The target is a CHAP domain-containing protein from Enterobacteriaceae, and the sequence here may be just one domain of it: MTWDKYAAIRHAHDRAYSNSHHKCELFVKEAIIAGGVDIHPTPSAKDMGNALIQSGFYEVYGEPVAGDVAVINAIPGHPDGHVCIYDGQKWISDFRQRSLYPGDSYRRAHPAFKLYRHY

The site is made mostly of loops, with some strand and helix, and mixes aromatic, aliphatic and charged side chains. The starting design is a helical minibinder of 92 residues: SARERRQIRRFRQQLAYFAQRQEGKARQSVMLIAMYLRQIADSNSPGRIAEDKAEAIDSVRRLRAALAKQPGTALVRSLDRLARRIDRFARQ

Predicted starting complex, target first:
Amino acid sequence: MTWDKYAAIRHAHDRAYSNSHHKCELFVKEAIIAGGVDIHPTPSAKDMGNALIQSGFYEVYGEPVAGDVAVINAIPGHPDGHVCIYDGQKWISDFRQRSLYPGDSYRRAHPAFKLYRHY
Amino acid sequence: SARERRQIRRFRQQLAYFAQRQEGKARQSVMLIAMYLRQIADSNSPGRIAEDKAEAIDSVRRLRAALAKQPGTALVRSLDRLARRIDRFARQ
């Protein structure tokens, strides 16, 4: 078995802050690695979708399930976009998020996003 | 309450049905509404419920706008009913 989503989620939980530290790409990448999946580094969060596909993730279009990774497009003021992993109840990046969108600027801008799942 | 949570599950079932028929921005809006409704159903905090209701209603408005090029009157009325039901949730 090459993917252990609960190891990835535990890794993310153990490191998450109470608020953003602007390190979502790094934290989610390291969580995926802790889950046993090699993933190529990317210059920013918004670019992680291709790395996820190359690592065996595939895009999904329904309600999220535990282990899913969301990649959220950049918005004005946040040129790197955002990435987070779903634990079955909440989204986790470098901090424990209240909802998919990590802050009010994202909620107002409503950027496009994609969900990715590894079997 | 159990009654209110049952209502939220019904809303989510309706949204799952709609999501299978949508693409692009409309599909993403449906996914967001479902996520906010789940959060509402799982919360015991009135303040968080109020915030999540506002976000869910905004997402319904955005879904309605995304469907403007496909004016199916039945679907639009269903969205208007959904928004009113979300707004009434937990007001009692």
């Amino acid at each position: 078995m090459t993917w252990d989503k609960y190891a990835a989620i535990r890794h993310a939980h153990d490191r998450a802050y109470s608020n953003s530290h602007h390190k979502c790409e790094l934290f989610v990448k390291e969580a995926i690695i802790a889950g046993g999946v090699d993933i190529h580094p990317t210059p920013s969060a918004k670019d992680m979708g291709n790395a996820l596909i190359q690592s065996g993730f595939y895009e999904v279009y329904g309600e999220p399930v535990a282990g899913d990774v969301a990649v959220i497009n950049a918005i004005p003021g946040h040129p790197d976009g955002h990435v987070c992993i779903y634990d079955g109840q909440k989204w986790i990046s470098d901090f424990r998020q209240r909802s998919l969108y990590p802050g009010d600027s994202y909620r107002r801008a409503h950027p496009a996003f994609k969900l990715y799942r590894h079997y | 309450s159990a009654r209110e949570r049952r209502q939220i599950r019904r809303f989510r079932q309706q949204l799952a049905y709609f999501a299978q028929r949508q693409e692009g921005k409309a599909r993403q809006s449906v996914m967001l509404i479902a996520m906010y409704l789940r959060q509402i159903a799982d919360s015991n905090s009135p303040g968080r419920i109020a915030e999540d209701k506002a976000e869910a209603i905004d997402s319904v408005r955005r879904l309605r706008a995304a469907l403007a090029k496909q004016p199916g009157t039945a679907l639009v009325r269903s969205l208007d009913r959904l928004a009113r039901r979300i707004d009434r949730f937990a007001r009692q």

All structures and outcomes are computed rather than measured, with each mutation's effect inferred from a predicted interface. Each candidate is built on and compared with the reference, the best design so far.

What happens with tryptophan in place of the binder's Arg27 and serine in place of Asp58? Arg27, on helix 2, rests against target Tyr61, while Asp58, on helix 3, grazes target His110. The candidate ranks far lower. Trp27 reaches target Tyr61, Gly62, Phe113 and Leu115, but binder Met31 loses Tyr61, so the bulky ring may compete with its neighbor.

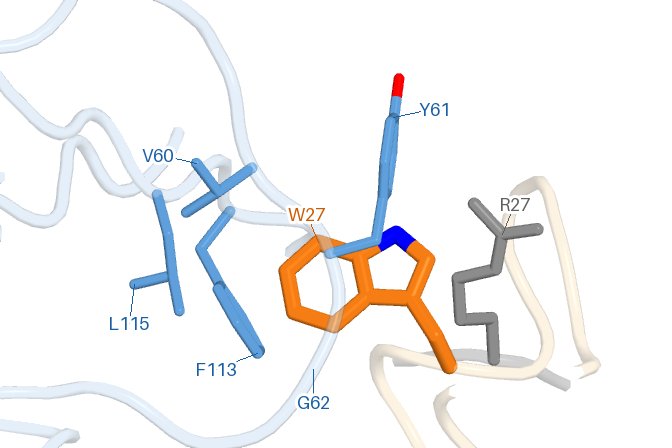
Tryptophan in place of Arg27 near target Tyr61, Phe113 and Leu115, with the old side chain gray, the new one orange and target residues blue. Only one of the repeated predictions is pictured each time, with dashes for its possible hydrogen bonds; the text follows the consensus of the predictions, so the two can differ.

How does the binder fare with valine in place of Met35, tryptophan in place of Arg38 and glutamate in place of Arg62? On helix 2, Met35 nestles among target Pro64, Leu100, Phe113 and Leu115, and Arg38 hydrogen-bonds to target Tyr86. Arg62, on helix 3, meets target His110 and the Arg108 backbone. The modelled interaction gets much weaker. No reliable binding arrangement emerges, so contacts cannot single out a cause.

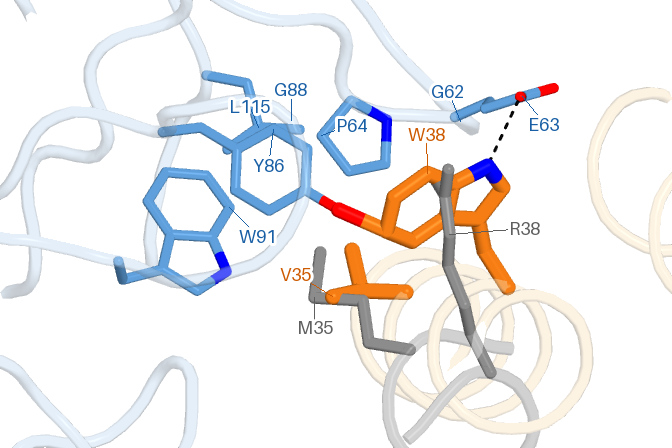
Valine in place of Met35 and tryptophan in place of Arg38, near target Pro64, Tyr86 and Trp91.

What about glutamine in place of Arg48 and asparagine in place of Ser59, both on binder helix 3? Arg48 lies against target Arg98, and Ser59 only brushes target His110. This candidate ranks higher and becomes the reference. Gln48 hardly meets Arg98, Asn59 hydrogen-bonds to His110, and binder Gln28 gains hydrogen bonds to target Tyr101 and the Pro111 backbone. Relief of repulsion between positive charges, the new bonds, or both may be responsible.

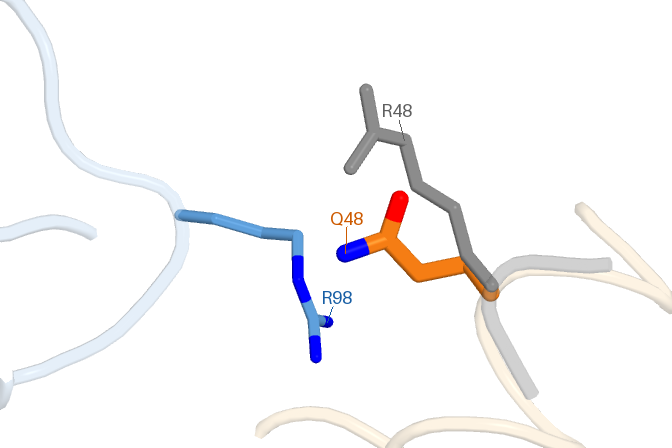
Glutamine in place of Arg48, beside target Arg98.

Does threonine in place of Ser78 matter? This serine, on binder helix 4, has no lasting contact with the target. The mutation is computed to be favorable and is carried forward. Thr78 also stays clear, while on helix 2 Leu32 gains target Leu100 and Met35 gains target Trp91. Binder Gln28 loses its new bonds, and binder Ala34 leaves target Glu63. The effect is presumably indirect, perhaps an adjustment in helix packing.

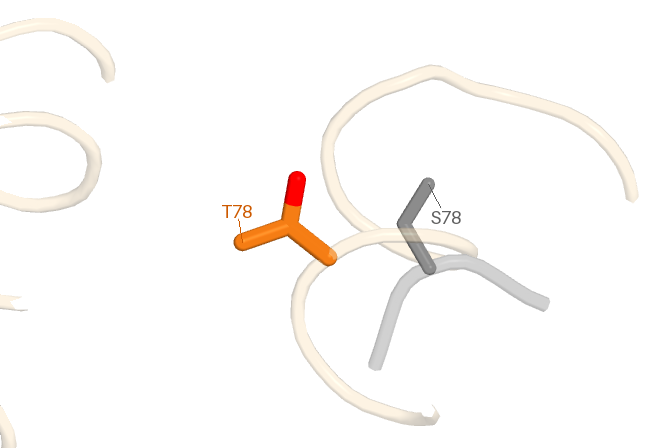
Threonine in place of Ser78, with no target residue close enough to draw.

What comes of asparagine in place of Ser29 and isoleucine in place of Val60? Neither original residue, on binder helices 2 and 3, steadily engages the target. The ranking is about the same, and the reference stays. Asn29 skims target His110 and Ile60 remains out of contact. Gains elsewhere, including a salt bridge from binder Glu55 to target Arg108, may offset Met35's loss of target Trp91.

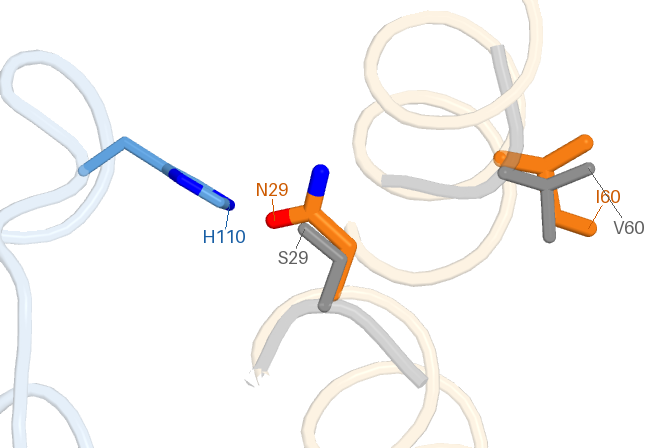
Asparagine in place of Ser29 and isoleucine in place of Val60, with target His110.

How about proline in place of Ala19, on binder helix 1, and lysine in place of Arg62? Ala19 grazes target Gly62, and Arg62 leans on target His110. The pair ranks lower. Pro19 brushes target Tyr61, while Lys62 holds no contact. Proline may disturb the helix, and lysine lacks the flat guanidinium group that suits a histidine ring.

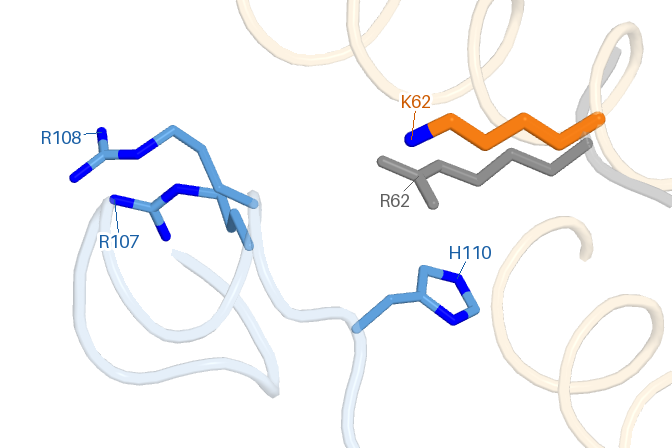
Lysine in place of Arg62, near target Arg107, Arg108 and His110.

What if the binder has methionine in place of Gln28, isoleucine in place of Met35 and histidine in place of Asn59? Gln28 touches target Ala112 and Phe113, hydrogen-bonding to the latter's backbone. Met35 occupies the hydrophobic patch, and Asn59 bonds to target His110. The combination is computed to be strongly unfavorable. His59 keeps its bond, but Met28 loses the backbone bond, and Ile35 retains only target Pro64 and Phe113. A shorter, branched side chain probably covers this patch poorly, though it is not tested alone.

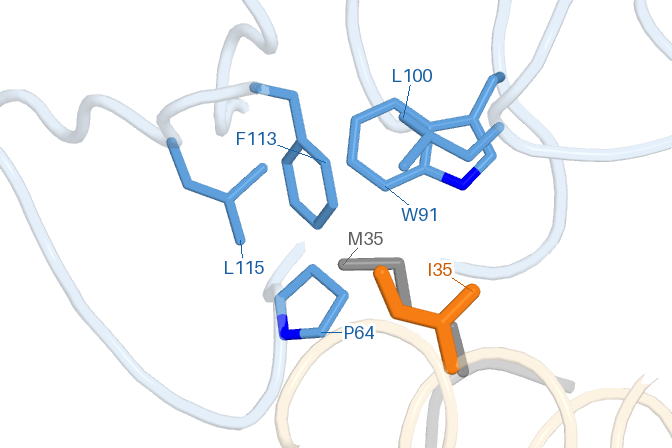
Isoleucine in place of Met35, with target Pro64, Trp91, Leu100, Phe113 and Leu115.

What follows from leucine in place of Arg12 and glutamate in place of both Met35 and Gln48? Arg12, on binder helix 1, forms a salt bridge with target Glu63, Met35 sits in its patch, and Gln48 skims target Lys90 and Arg98. The modelled interaction gets weaker. Leu12 loses the bridge and Glu48 scarcely reaches Arg98. Glu35 hydrogen-bonds to target Trp91 and the Leu100 backbone, which may not repay the lost nonpolar contact and the cost of burying a charge.

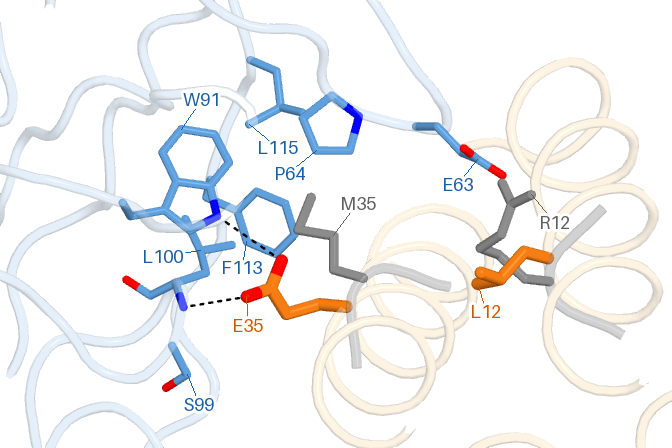
Glutamate in place of Met35 and leucine in place of Arg12, near target Glu63, Trp91 and Leu100.

How do glutamate in place of Gln22, aspartate in place of Gln28 and arginine in place of Ile57 affect the binder? Gln22, in a loop, and Ile57, on helix 3, lack steady target contacts, whereas Gln28 engages target Ala112 and Phe113. The candidate ranks far higher and becomes the reference. Asp28 touches only Phe113, without the backbone bond, and the other two stay clear. Binder Ala34 regains target Glu63, while Met35 loses target Trp91. These contacts do not explain so large a gain.

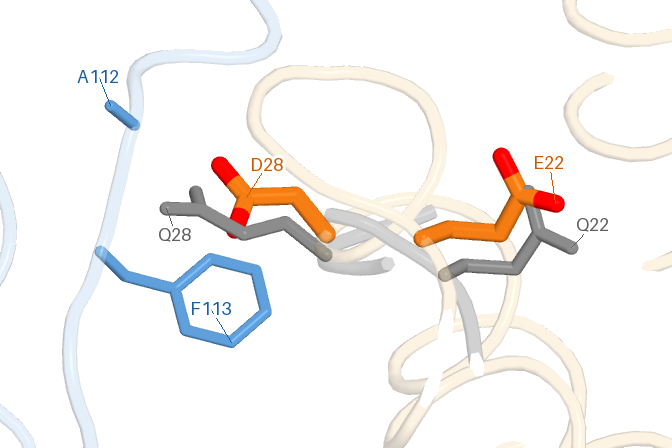
Aspartate in place of Gln28 and glutamate in place of Gln22, with target Ala112 and Phe113.

What does arginine in place of Gln13 do? This glutamine, on binder helix 1, has no regular partner on the target. The ranking hardly moves, and the mutation is not kept. Arg13 finds no partner either, which probably explains the result.

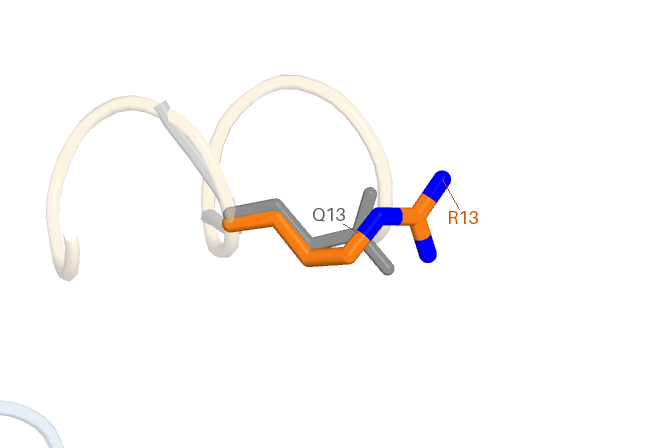
Arginine in place of Gln13, with no target residue in drawing range.

What about glutamine back in place of Asp28, with glutamate in place of Gln48 and arginine in place of Ala68? Asp28 rests on target Phe113, Gln48 grazes target Arg98, and Ala68, in a binder loop, has no steady contact. The modelled interaction is essentially unchanged, so the reference stands. Gln28 recovers its backbone bond and Glu48 forms a salt bridge with Arg98, but binder Gln39 loses its bond to the Arg98 backbone and binder Leu32 leaves target Leu100. Gains and losses may cancel.

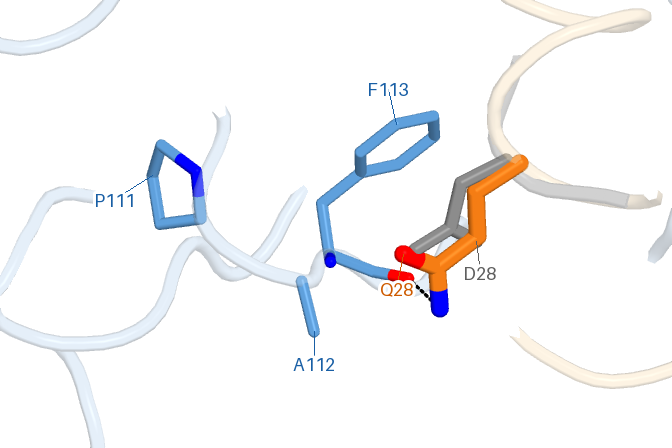
Glutamine in place of Asp28, near target Pro111, Ala112 and Phe113.

Where does a candidate rank with asparagine in place of Ser29, valine in place of Leu79 and asparagine in place of Arg85? None of these binder residues, the latter two on helix 4, steadily touches the target. It comes out about level and is not adopted. Asn29 hydrogen-bonds to target His110 while binder Arg62 loses its bond to that ring, suggesting an exchange of partners with little net effect.

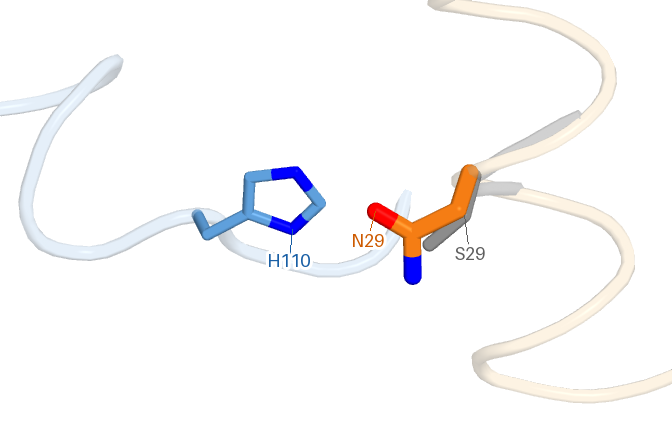
Asparagine in place of Ser29, beside target His110.

And if asparagine in place of Ser29 comes with glycine in place of Ala90? Neither Ser29 nor Ala90, in the binder's terminal loop, holds a target contact. This pairing is computed to be unfavorable. Asn29 again takes over the bond to target His110, and Gly90 stays clear. Since earlier candidates with Asn29 rank level, glycine's flexibility is a plausible but unproven cause.

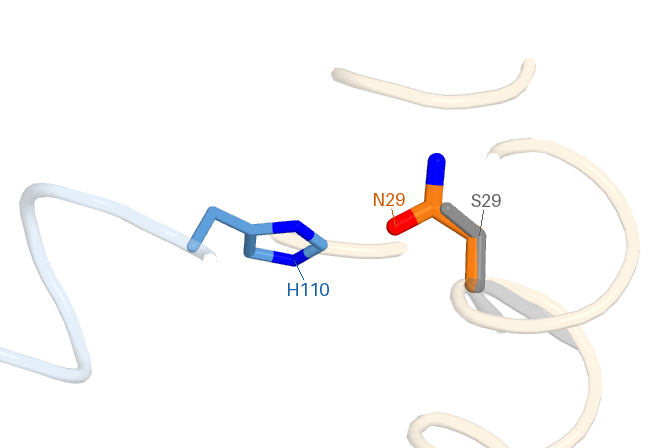
Target His110 and asparagine in place of the binder's Ser29.

What results from threonine in place of Arg38, serine in place of Gln39 and tyrosine in place of Arg62? Binder Arg38 skims target Pro64, Tyr86 and Gly88. Gln39 bonds to the target's Arg98 backbone and lies against Ser99, while Arg62 bonds to target His110. The candidate ranks much lower. Its placement is too uncertain to assign contacts, though losing several long polar side chains may leave it poorly anchored.

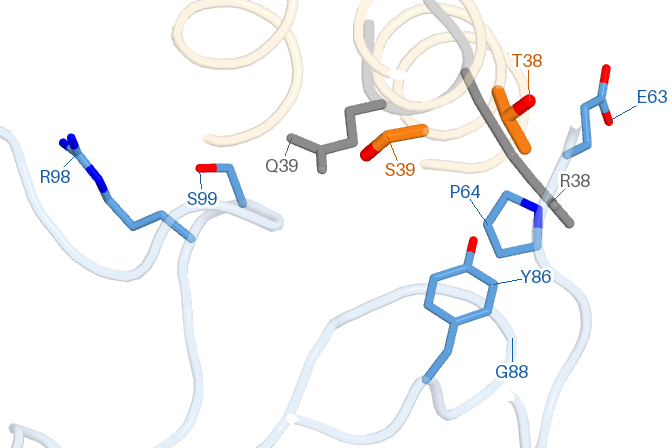
Threonine in place of Arg38 and serine in place of Gln39, near target Tyr86, Arg98 and Ser99.

Do glutamate in place of Gln14, on binder helix 1, and isoleucine in place of Val60 make a difference? Both original residues lack steady target contacts. The ranking is much the same, and neither mutation is kept. The replacements also stay clear, and binder Arg62 loses its hydrogen bond to target His110 at no evident cost.

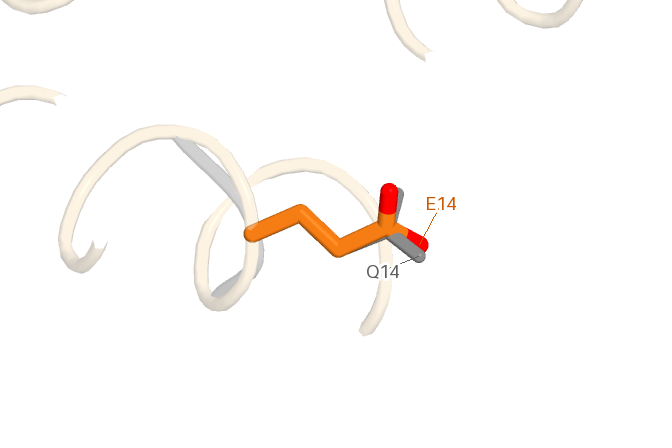
Glutamate in place of Gln14, with no target residue near enough to show.

How does binder helix 2 take asparagine in place of Met31, glutamate in place of Leu32 and glycine in place of Gln39? Met31 covers target Tyr61, Gly62, Phe113 and Leu115, Leu32 meets target Leu100 and Tyr101, and Gln39 holds target Arg98 and Ser99. The modelled interaction gets far weaker. The binder shifts, with Asn31 bonding to the Tyr61 backbone, Glu32 bonding to target His110 and Gly39 out of contact. The new hydrogen bonds apparently cannot replace the lost hydrophobic packing and glutamine contacts.

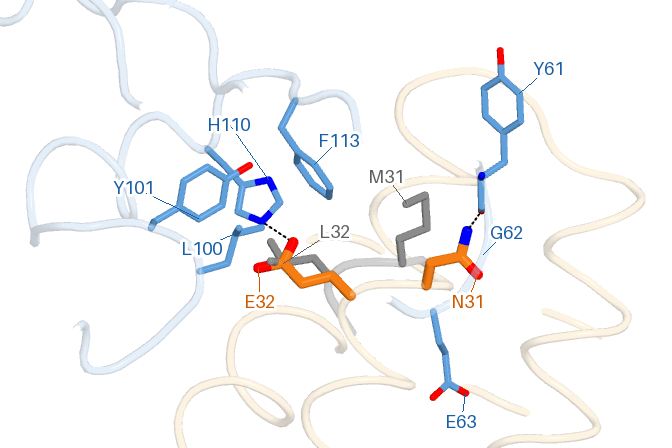
Asparagine in place of Met31 and glutamate in place of Leu32, near target Tyr61, Leu100, Tyr101 and His110.

The best design overall carries Glu22, Asp28, Gln48, Arg57, Asn59 and Thr78. It ranks far higher than the start and has a confidently predicted interface: SARERRQIRRFRQQLAYFAQREEGKARDSVMLIAMYLRQIADSNSPGQIAEDKAEARDNVRRLRAALAKQPGTALVRTLDRLARRIDRFARQ

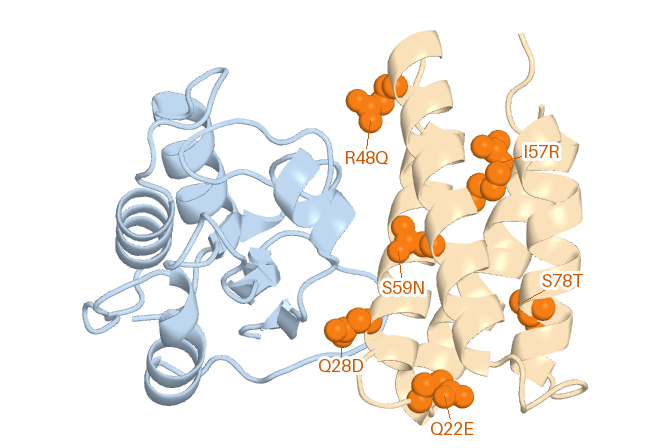
The whole final complex, with the target pale blue, the binder pale orange and the mutated side chains as orange spheres.

The predictions favor a nonpolar face on binder helix 2, with Met31, Leu32 and Met35 covering target Tyr61, Pro64, Leu100, Tyr101, Phe113 and Leu115. Around it, they favor polar binder side chains: Arg12 for target Glu63, Gln39 and Glu51 for target Arg98, and Asn59 and Arg62 for target His110. Binder position 28 accommodates aspartate or glutamine, and Thr78 helps from outside the interface. Mostly on the evidence of combined mutations, the predictions disfavor polar residues in the nonpolar face, short branched residues at 35, tryptophan at 27, a positive charge at 48, and replacing Gln39 or Arg62.